Mutational analysis of a minibinder against a Prochlorococcus thioesterase

The target is a Prochlorococcus protein annotated with the 4-hydroxybenzoyl-CoA thioesterase family active site.

Target sequence: MKKIWKINKVVLPQHSDHAGVMWHGTYFNWLEEGRIDALSKAGINYVDLTNYGFEMPLIETSVKYIKPLLLGEKITIETQFNISKSPKIKIYSKFVNESKNVLTKAEVTLTLINKNNFSIIRNRPDFISNAFLELNG

Starting binder sequence: SVEEKLERAFEIVDAALLAGKDDDSPSLTLTIRYGPEGDDDDDPESLGPIVDVKINIEIEPNPN

The predicted pose of the binder on its target:
Amino acid sequence: MKKIWKINKVVLPQHSDHAGVMWHGTYFNWLEEGRIDALSKAGINYVDLTNYGFEMPLIETSVKYIKPLLLGEKITIETQFNISKSPKIKIYSKFVNESKNVLTKAEVTLTLINKNNFSIIRNRPDFISNAFLELNG
Amino acid sequence: SVEEKLERAFEIVDAALLAGKDDDSPSLTLTIRYGPEGDDDDDPESLGPIVDVKINIEIEPNPN
């Protein structure tokens, strides 16, 4: 049974174009906020990860824009993790309005690397592997 | 350049979002893959430099 991590947002003027339509940049910012919030709740503050000497770069993103998000809408960002022994970390997100309609779906793939030499981390330290178990749920 | 490819793709996305404001317009899927030019290695030792992007945009009619 996979855990669903949630944050809540409201589409504000700074997220929107002149017509009140949320623009592409906000989508990527909100996807990032969703996964950063989940990481923090699972025990990995992103700043601490970087200070430990690791990075989690994005290597692929796929976003399905089903319907635009409009100024004033209240949105729940749902995030799920699929983390295995594979060095690729798959993250699935949905943007859901108050009526429970899915307006956006996304899949993001990250990898865990040493930030200095860019080597892919395959033997995760305990604090990371424990947090990854929590993220999966 | 990477920036120019992304900028063009994002212009298409924003245009589609605007068109969908008042209408039951088709869904759009943007896929961006970052990395070196060529095929992805399933099991690399390290992450190579990001010198290119592969961008795919798909348009799906609404199922109504």

All structures and effects described here are computed, not measured by experiment.

(1) Introduced into the starting binder, p.Pro36Lys produces a predicted gain in binding to the target. Pro36, in the binder's first strand, has no persistent contact with the target, whereas Lys36 donates a hydrogen bond to the backbone of target Leu58. Nearby, binder Ser46 and Leu47 gain packing against target Phe118 and Ile120, respectively, and binder Lys21 reaches target Leu70, although some packing on target Thr61 and Pro57 is lost. The gain plausibly reflects the new bond, which proline cannot donate, together with a better-seated loop. This variant becomes the template, the design to which further mutations are applied and compared.

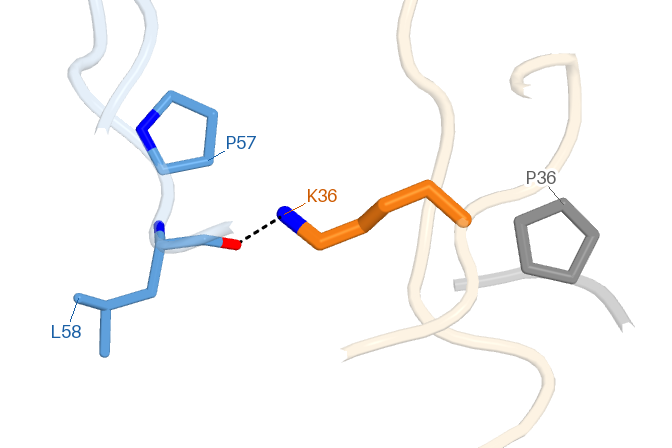
Close-up of p.Pro36Lys with the old binder laid onto the new pose, showing the old side chain in gray, the new one in orange, and target Pro57 and Leu58 in blue. The close-ups each come from a single predicted structure, whose polar contacts are dashed; the description keeps to bonds found in a majority of the models.

(2) Per the model, p.Ile50Val probably leaves recognition of the target intact. The position lies in a binder loop, and neither isoleucine nor valine engages the target there in a lasting way. Removing a methyl group outside the interface appears to matter little, and the template is retained.

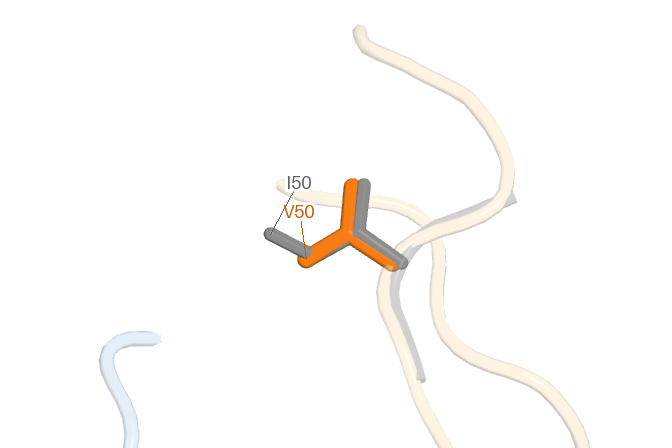
Close-up of p.Ile50Val, with no target residue near enough to be drawn.

(3) When introduced into the template, p.Phe10Tyr has no appreciable effect on predicted binding. Phe10, in the binder's helix, rests against target His24 and Phe28, and tyrosine keeps the same partners. The shared aromatic ring seems to do the work, since the added hydroxyl finds no hydrogen bond on the target. Binder Lys21 loses contact with target Leu70 at no evident cost. The mutation is not carried forward.

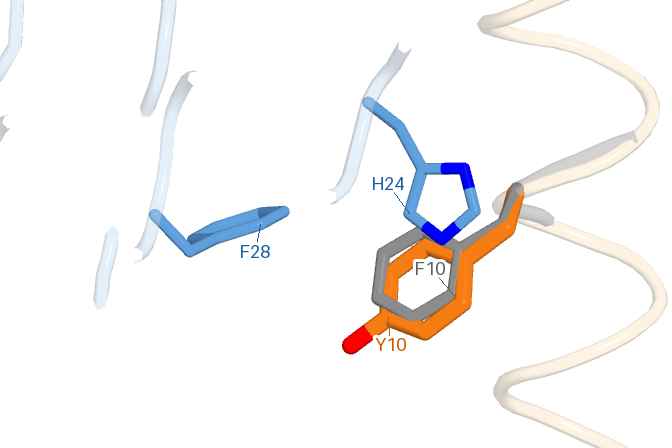
Close-up of p.Phe10Tyr with target His24 and Phe28.

(4) In the template, p.Lys54Leu produces no net change in computed binding. Neither the charged nor the hydrophobic side chain at this second-strand position holds a contact with the target. Elsewhere, binder Glu60 adds packing against target Lys64, without a discernible benefit. The template keeps Lys54.

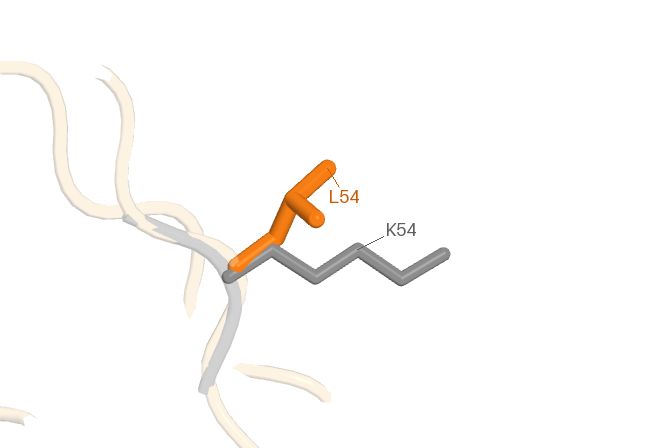
Close-up of p.Lys54Leu, with no target residue within drawing range.

(5) According to the model, p.Glu60Gln probably preserves recognition of the target. Binder Glu60, in the second strand, forms a salt bridge with target Lys64, while the similarly sized but neutral glutamine only grazes that lysine. The charge pair therefore seems to contribute little, as is common when water competes for charged groups. The template is unchanged.

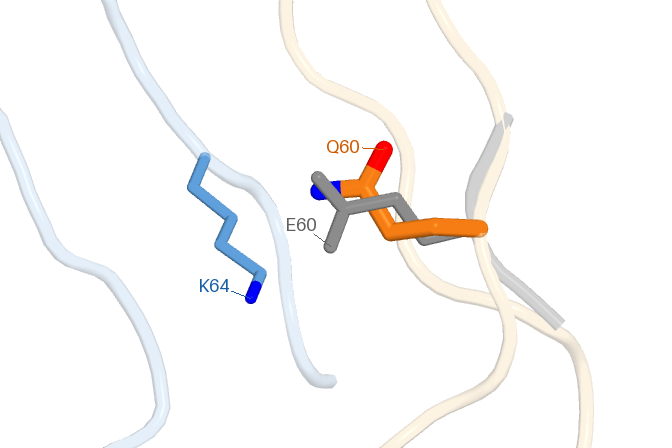
Close-up of p.Glu60Gln with target Lys64.

(6) When introduced into the binder's helix, p.Leu17Tyr is predicted to impair binding. Leu17 nestles among target Tyr27, Tyr65 and Pro68, but Tyr17 keeps only a marginal contact with Tyr65. Its neighbors rearrange: binder Leu18 now meets Tyr65, and binder Lys21 leaves target Ala19, Val21 and Leu70 for Pro68 and the Ile66 backbone. The likely explanation is that this hydrophobic site fits leucine but cannot seat a longer, rigid ring, and that the new contacts do not compensate. Leu17 is retained.

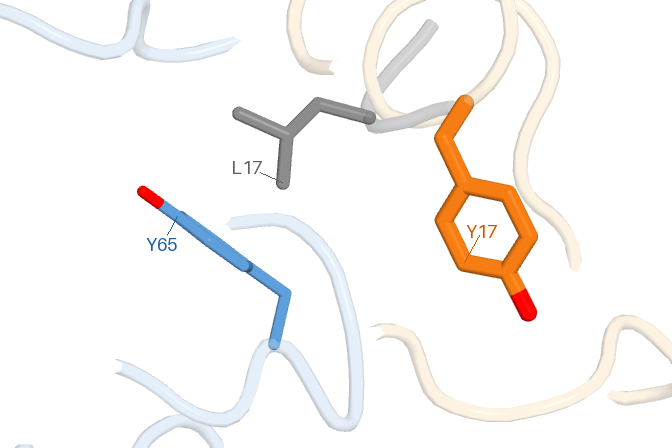
Close-up of p.Leu17Tyr with target Tyr65, the old binder superimposed on the new pose.

(7) Introduced into the template, p.Ile32Arg produces a loss in modelled binding. Ile32, in the first strand, lies against target Phe28 and forms a main-chain hydrogen bond with target Thr61. Arg32 instead contacts target Leu58 and pairs with the backbone of Ile59, and the binder shifts on the target. The helix picks up other contacts but loses the bonds from Asp14 and Lys21 to the backbones of target His24 and Ala19, as well as the packing of Leu17 on target Tyr27. A long, charged side chain probably suits the nonpolar surface at Phe28 poorly and displaces both strand and helix. The variant is set aside.

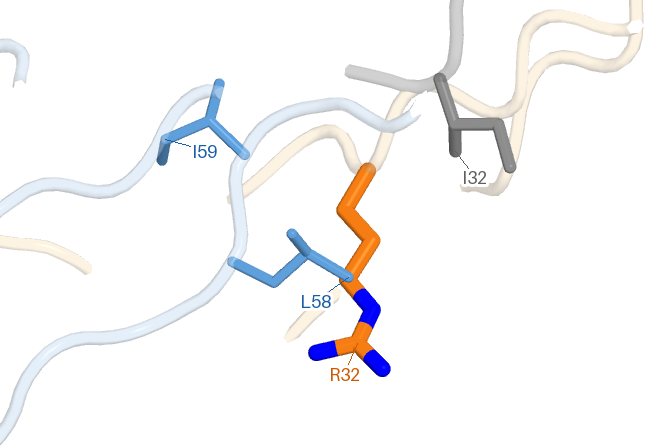
Close-up of p.Ile32Arg with target Leu58 and Ile59, the old binder superimposed on the new pose.

(8) Per the model, p.Glu45Val probably impairs recognition of the target. Glu45, in a binder loop, pairs its backbone with that of target Ile120, whereas Val45 merely brushes target Phe118. Adjacent binder residues also loosen: Pro44 loses its backbone hydrogen bond to target Arg122, Ser46 leaves Phe118, and Leu47 leaves Ile59. Because the original contact runs through the main chain, the mutation may act by changing the loop's preferred shape. The template keeps Glu45.

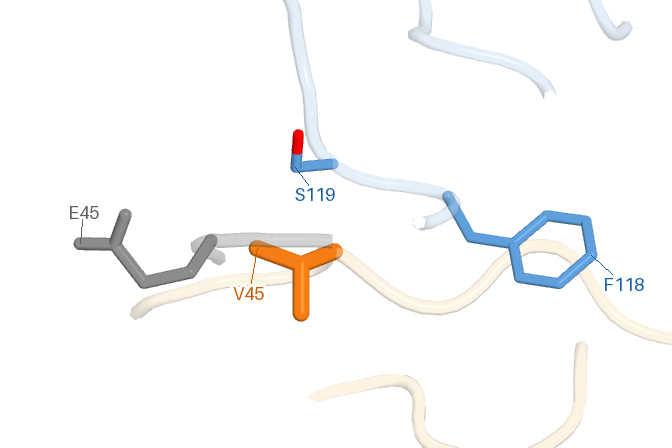
Close-up of p.Glu45Val with target Phe118 and Ser119.

(9) When placed in the binder's second strand, p.Val51Lys has essentially no effect on predicted binding. Valine makes no sustained contact with the target, and the longer, positively charged lysine finds none either. The template stays as it is.

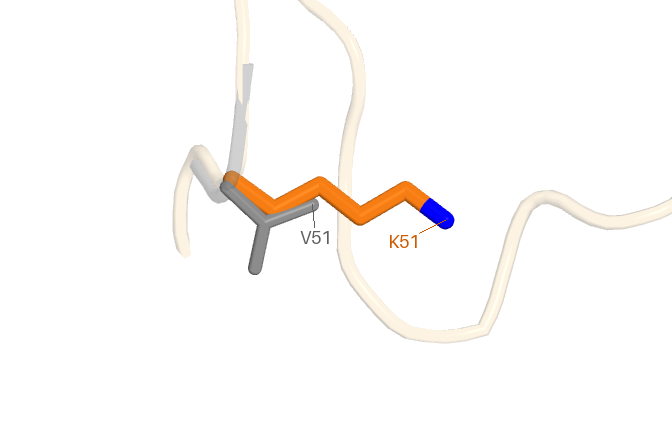
Close-up of p.Val51Lys, with no target residue close enough to appear.

(10) Introduced into the template, p.Leu30Gln produces a large predicted loss in binding. Both residues form the same main-chain hydrogen bond from the first strand to target Val63, although a salt bridge between binder Asp23 and target Lys67 disappears. These contacts do not account for the size of the effect. One possibility is that a polar amide is poorly tolerated near target Phe28, Val63 and Tyr65, or that leucine supports the binder's own fold. The mutation is dropped.

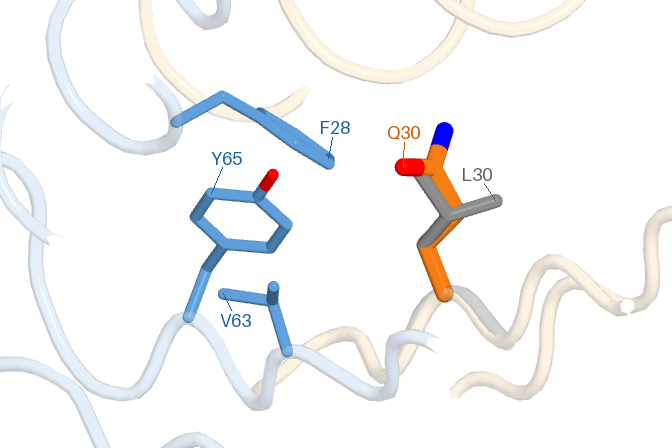
Close-up of p.Leu30Gln with target Phe28, Val63 and Tyr65.

(11) In the model, p.Leu30Phe probably impairs recognition severely. Phe30 packs against target Phe28, Leu58 and Thr61, but its backbone partner changes from Val63 to Thr61, which suggests that the strand slips out of register. Binder Leu28 loses target Tyr65, Lys21 loses Leu70, and Asp23 loses its salt bridge to Lys67. Taken with the glutamine variant, this implies that position 30 needs both the nonpolar character and the shape of leucine, and that added local packing can come at the expense of the wider interface. Leu30 remains in the template.

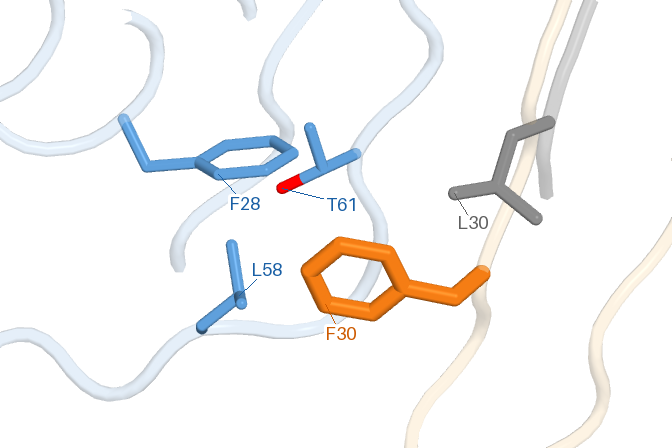
Close-up of p.Leu30Phe with target Phe28, Leu58 and Thr61, the old binder superimposed on the new pose.

(12) When introduced into the template, p.Leu47Val is expected to weaken binding. From its loop, Leu47 reaches target Ile59, Thr111 and Ile120 and pairs with the backbone of Phe118. The shorter valine contacts target Ile113, Phe118 and Ile120 but lacks that hydrogen bond. The polar links from binder Asp43 and Pro44 to target Arg122, and from Glu45 to Ile120, also break. Leucine's reach into this largely hydrophobic patch thus appears to anchor the loop, and the template is retained.

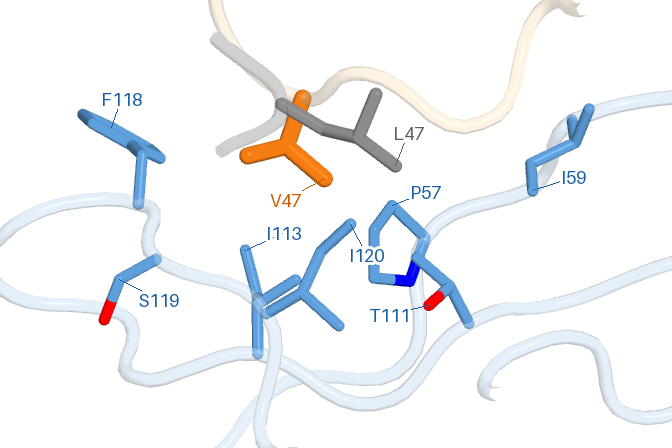
Close-up of p.Leu47Val with target residues including Ile59, Thr111, Ile113, Phe118 and Ile120.

(13) In the template, p.Glu45Ala produces a loss in computed binding. Alanine gives up the main-chain bond to target Ile120 and only skims Phe118 and Ile120. Binder Pro44 gains packing on target Ile59 but loses its bond to Arg122, Ser46 leaves Phe118, and Lys36 releases the Leu58 backbone. Since alanine and valine both disturb this loop, valine's branching cannot be the whole explanation. Glutamate may favor the bound loop shape or complement the charge of target Arg122, although it shows no direct salt bridge. Glu45 is kept.

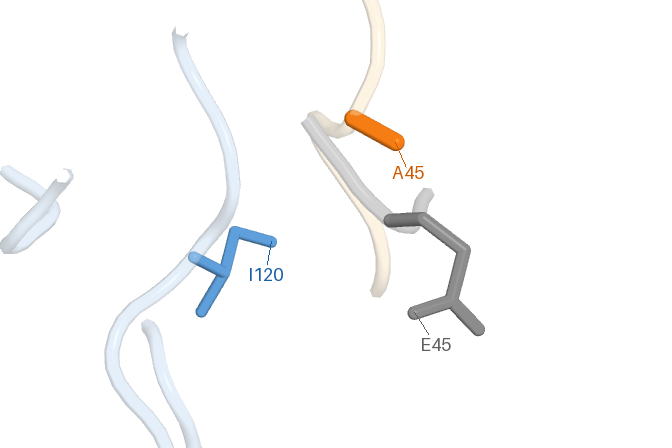
Close-up of p.Glu45Ala with target Ile120.

(14) Per the model, p.Asp23Trp probably causes a severe loss of recognition. Asp23, in the loop after the helix, forms a salt bridge with target Lys67, whereas tryptophan finds no stable partner. The binder moves, and its Asp14 loses both hydrogen bonding and packing with target His24 while approaching the like-charged target Asp17. New contacts from binder Leu18 to target Val21 and from Ser25 to Lys64 do not offset this. The displacement, perhaps driven by the bulky indole, may matter more than the missing salt bridge. The variant is not adopted.

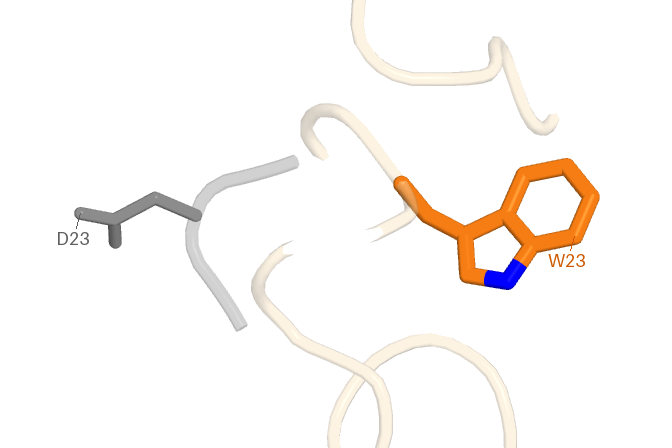
Close-up of p.Asp23Trp, the old binder superimposed on the new pose, with no target residue near enough to be drawn.

(15) When introduced into the binder's first strand, p.Pro26Lys improves predicted binding. Pro26 has no persistent target contact, and Lys26 makes only glancing contact with target Tyr65 and Ile66, so the benefit is probably indirect. Binder Asp24 replaces Asp23 as the salt-bridge partner of target Lys67 and also packs against it, while binder Asn62 gains a hydrogen bond to the Ile66 backbone. Binder Lys21 loses target Leu70. Removing proline's backbone constraint may let the strand and the preceding loop settle more favorably. This variant becomes the template.

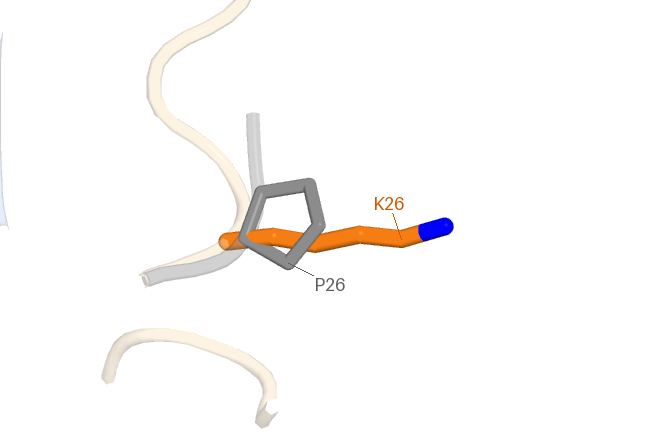
Close-up of p.Pro26Lys, with no target residue within drawing range.

(16) Introduced into the new template, p.Asp24Pro produces no net change in predicted binding. Proline at this loop position still lies against target Lys67 but cannot form the salt bridge that aspartate makes. That charge pair appears dispensable, unless a stiffer loop offsets its loss. The template keeps Asp24.

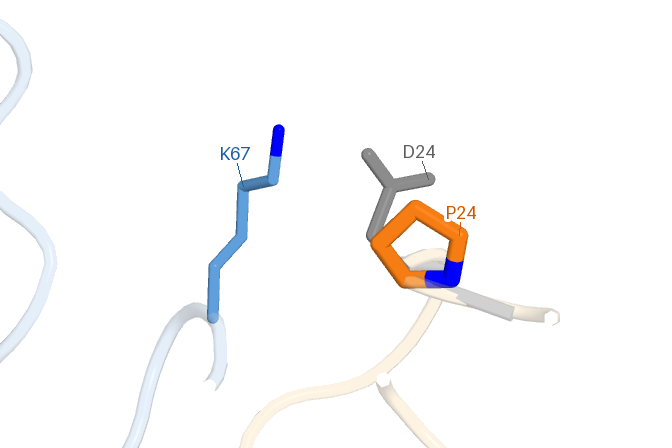
Close-up of p.Asp24Pro with target Lys67.

The best design overall is variant 15, which carries p.Pro26Lys/p.Pro36Lys. It is predicted to bind far better than the starting binder, and its interface is modelled with confidence.

Final binder sequence: SVEEKLERAFEIVDAALLAGKDDDSKSLTLTIRYGKEGDDDDDPESLGPIVDVKINIEIEPNPN

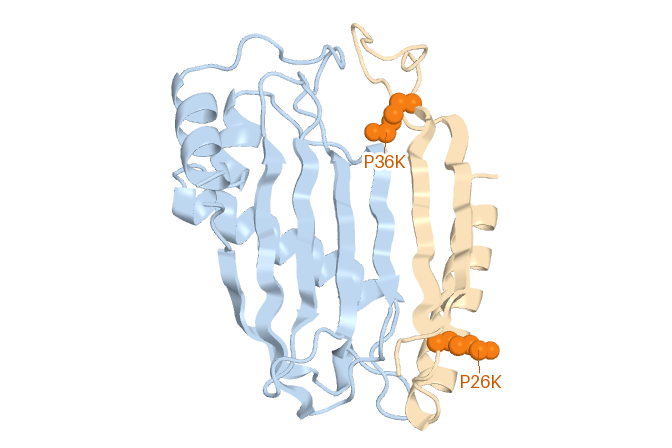
The whole final complex, with the target in pale blue, the binder in pale orange, and the side chains introduced by p.Pro26Lys/p.Pro36Lys as orange spheres.

Against this target, the predictions favor a binder strand held in register, with Leu28, Leu30, Ile32 and Tyr34 pairing through their backbones with target Tyr65, Val63, Thr61 and Ile59. Aliphatic side chains are preferred in the middle, leucine at 30 and isoleucine at 32, and lysine is preferred to proline at the ends, positions 26 and 36. The binder's helix contributes an aromatic ring at 10, either phenylalanine or tyrosine, against target His24 and Phe28, and a leucine at 17 against target Trp23, Tyr27, Tyr65 and Pro68. Its Asp14 and Lys21 supply hydrogen bonds to target His24 and Ala19, although neither is tested directly. In the binder loop that follows target Phe118 to Arg122, glutamate is favored at 45 and leucine at 47.

The predictions most strongly disfavor glutamine or phenylalanine at binder position 30 and tryptophan at 23, and they also count against tyrosine at 17, arginine at 32, valine or alanine at 45, and valine at 47. The salt bridges from binder Asp24 and Glu60 each appear optional, and positions 50, 51 and 54 tolerate the mutations tried. Overall, the predictions favor side chains that keep the strand, helix and loop seated together over those that add a local contact but displace their neighbors.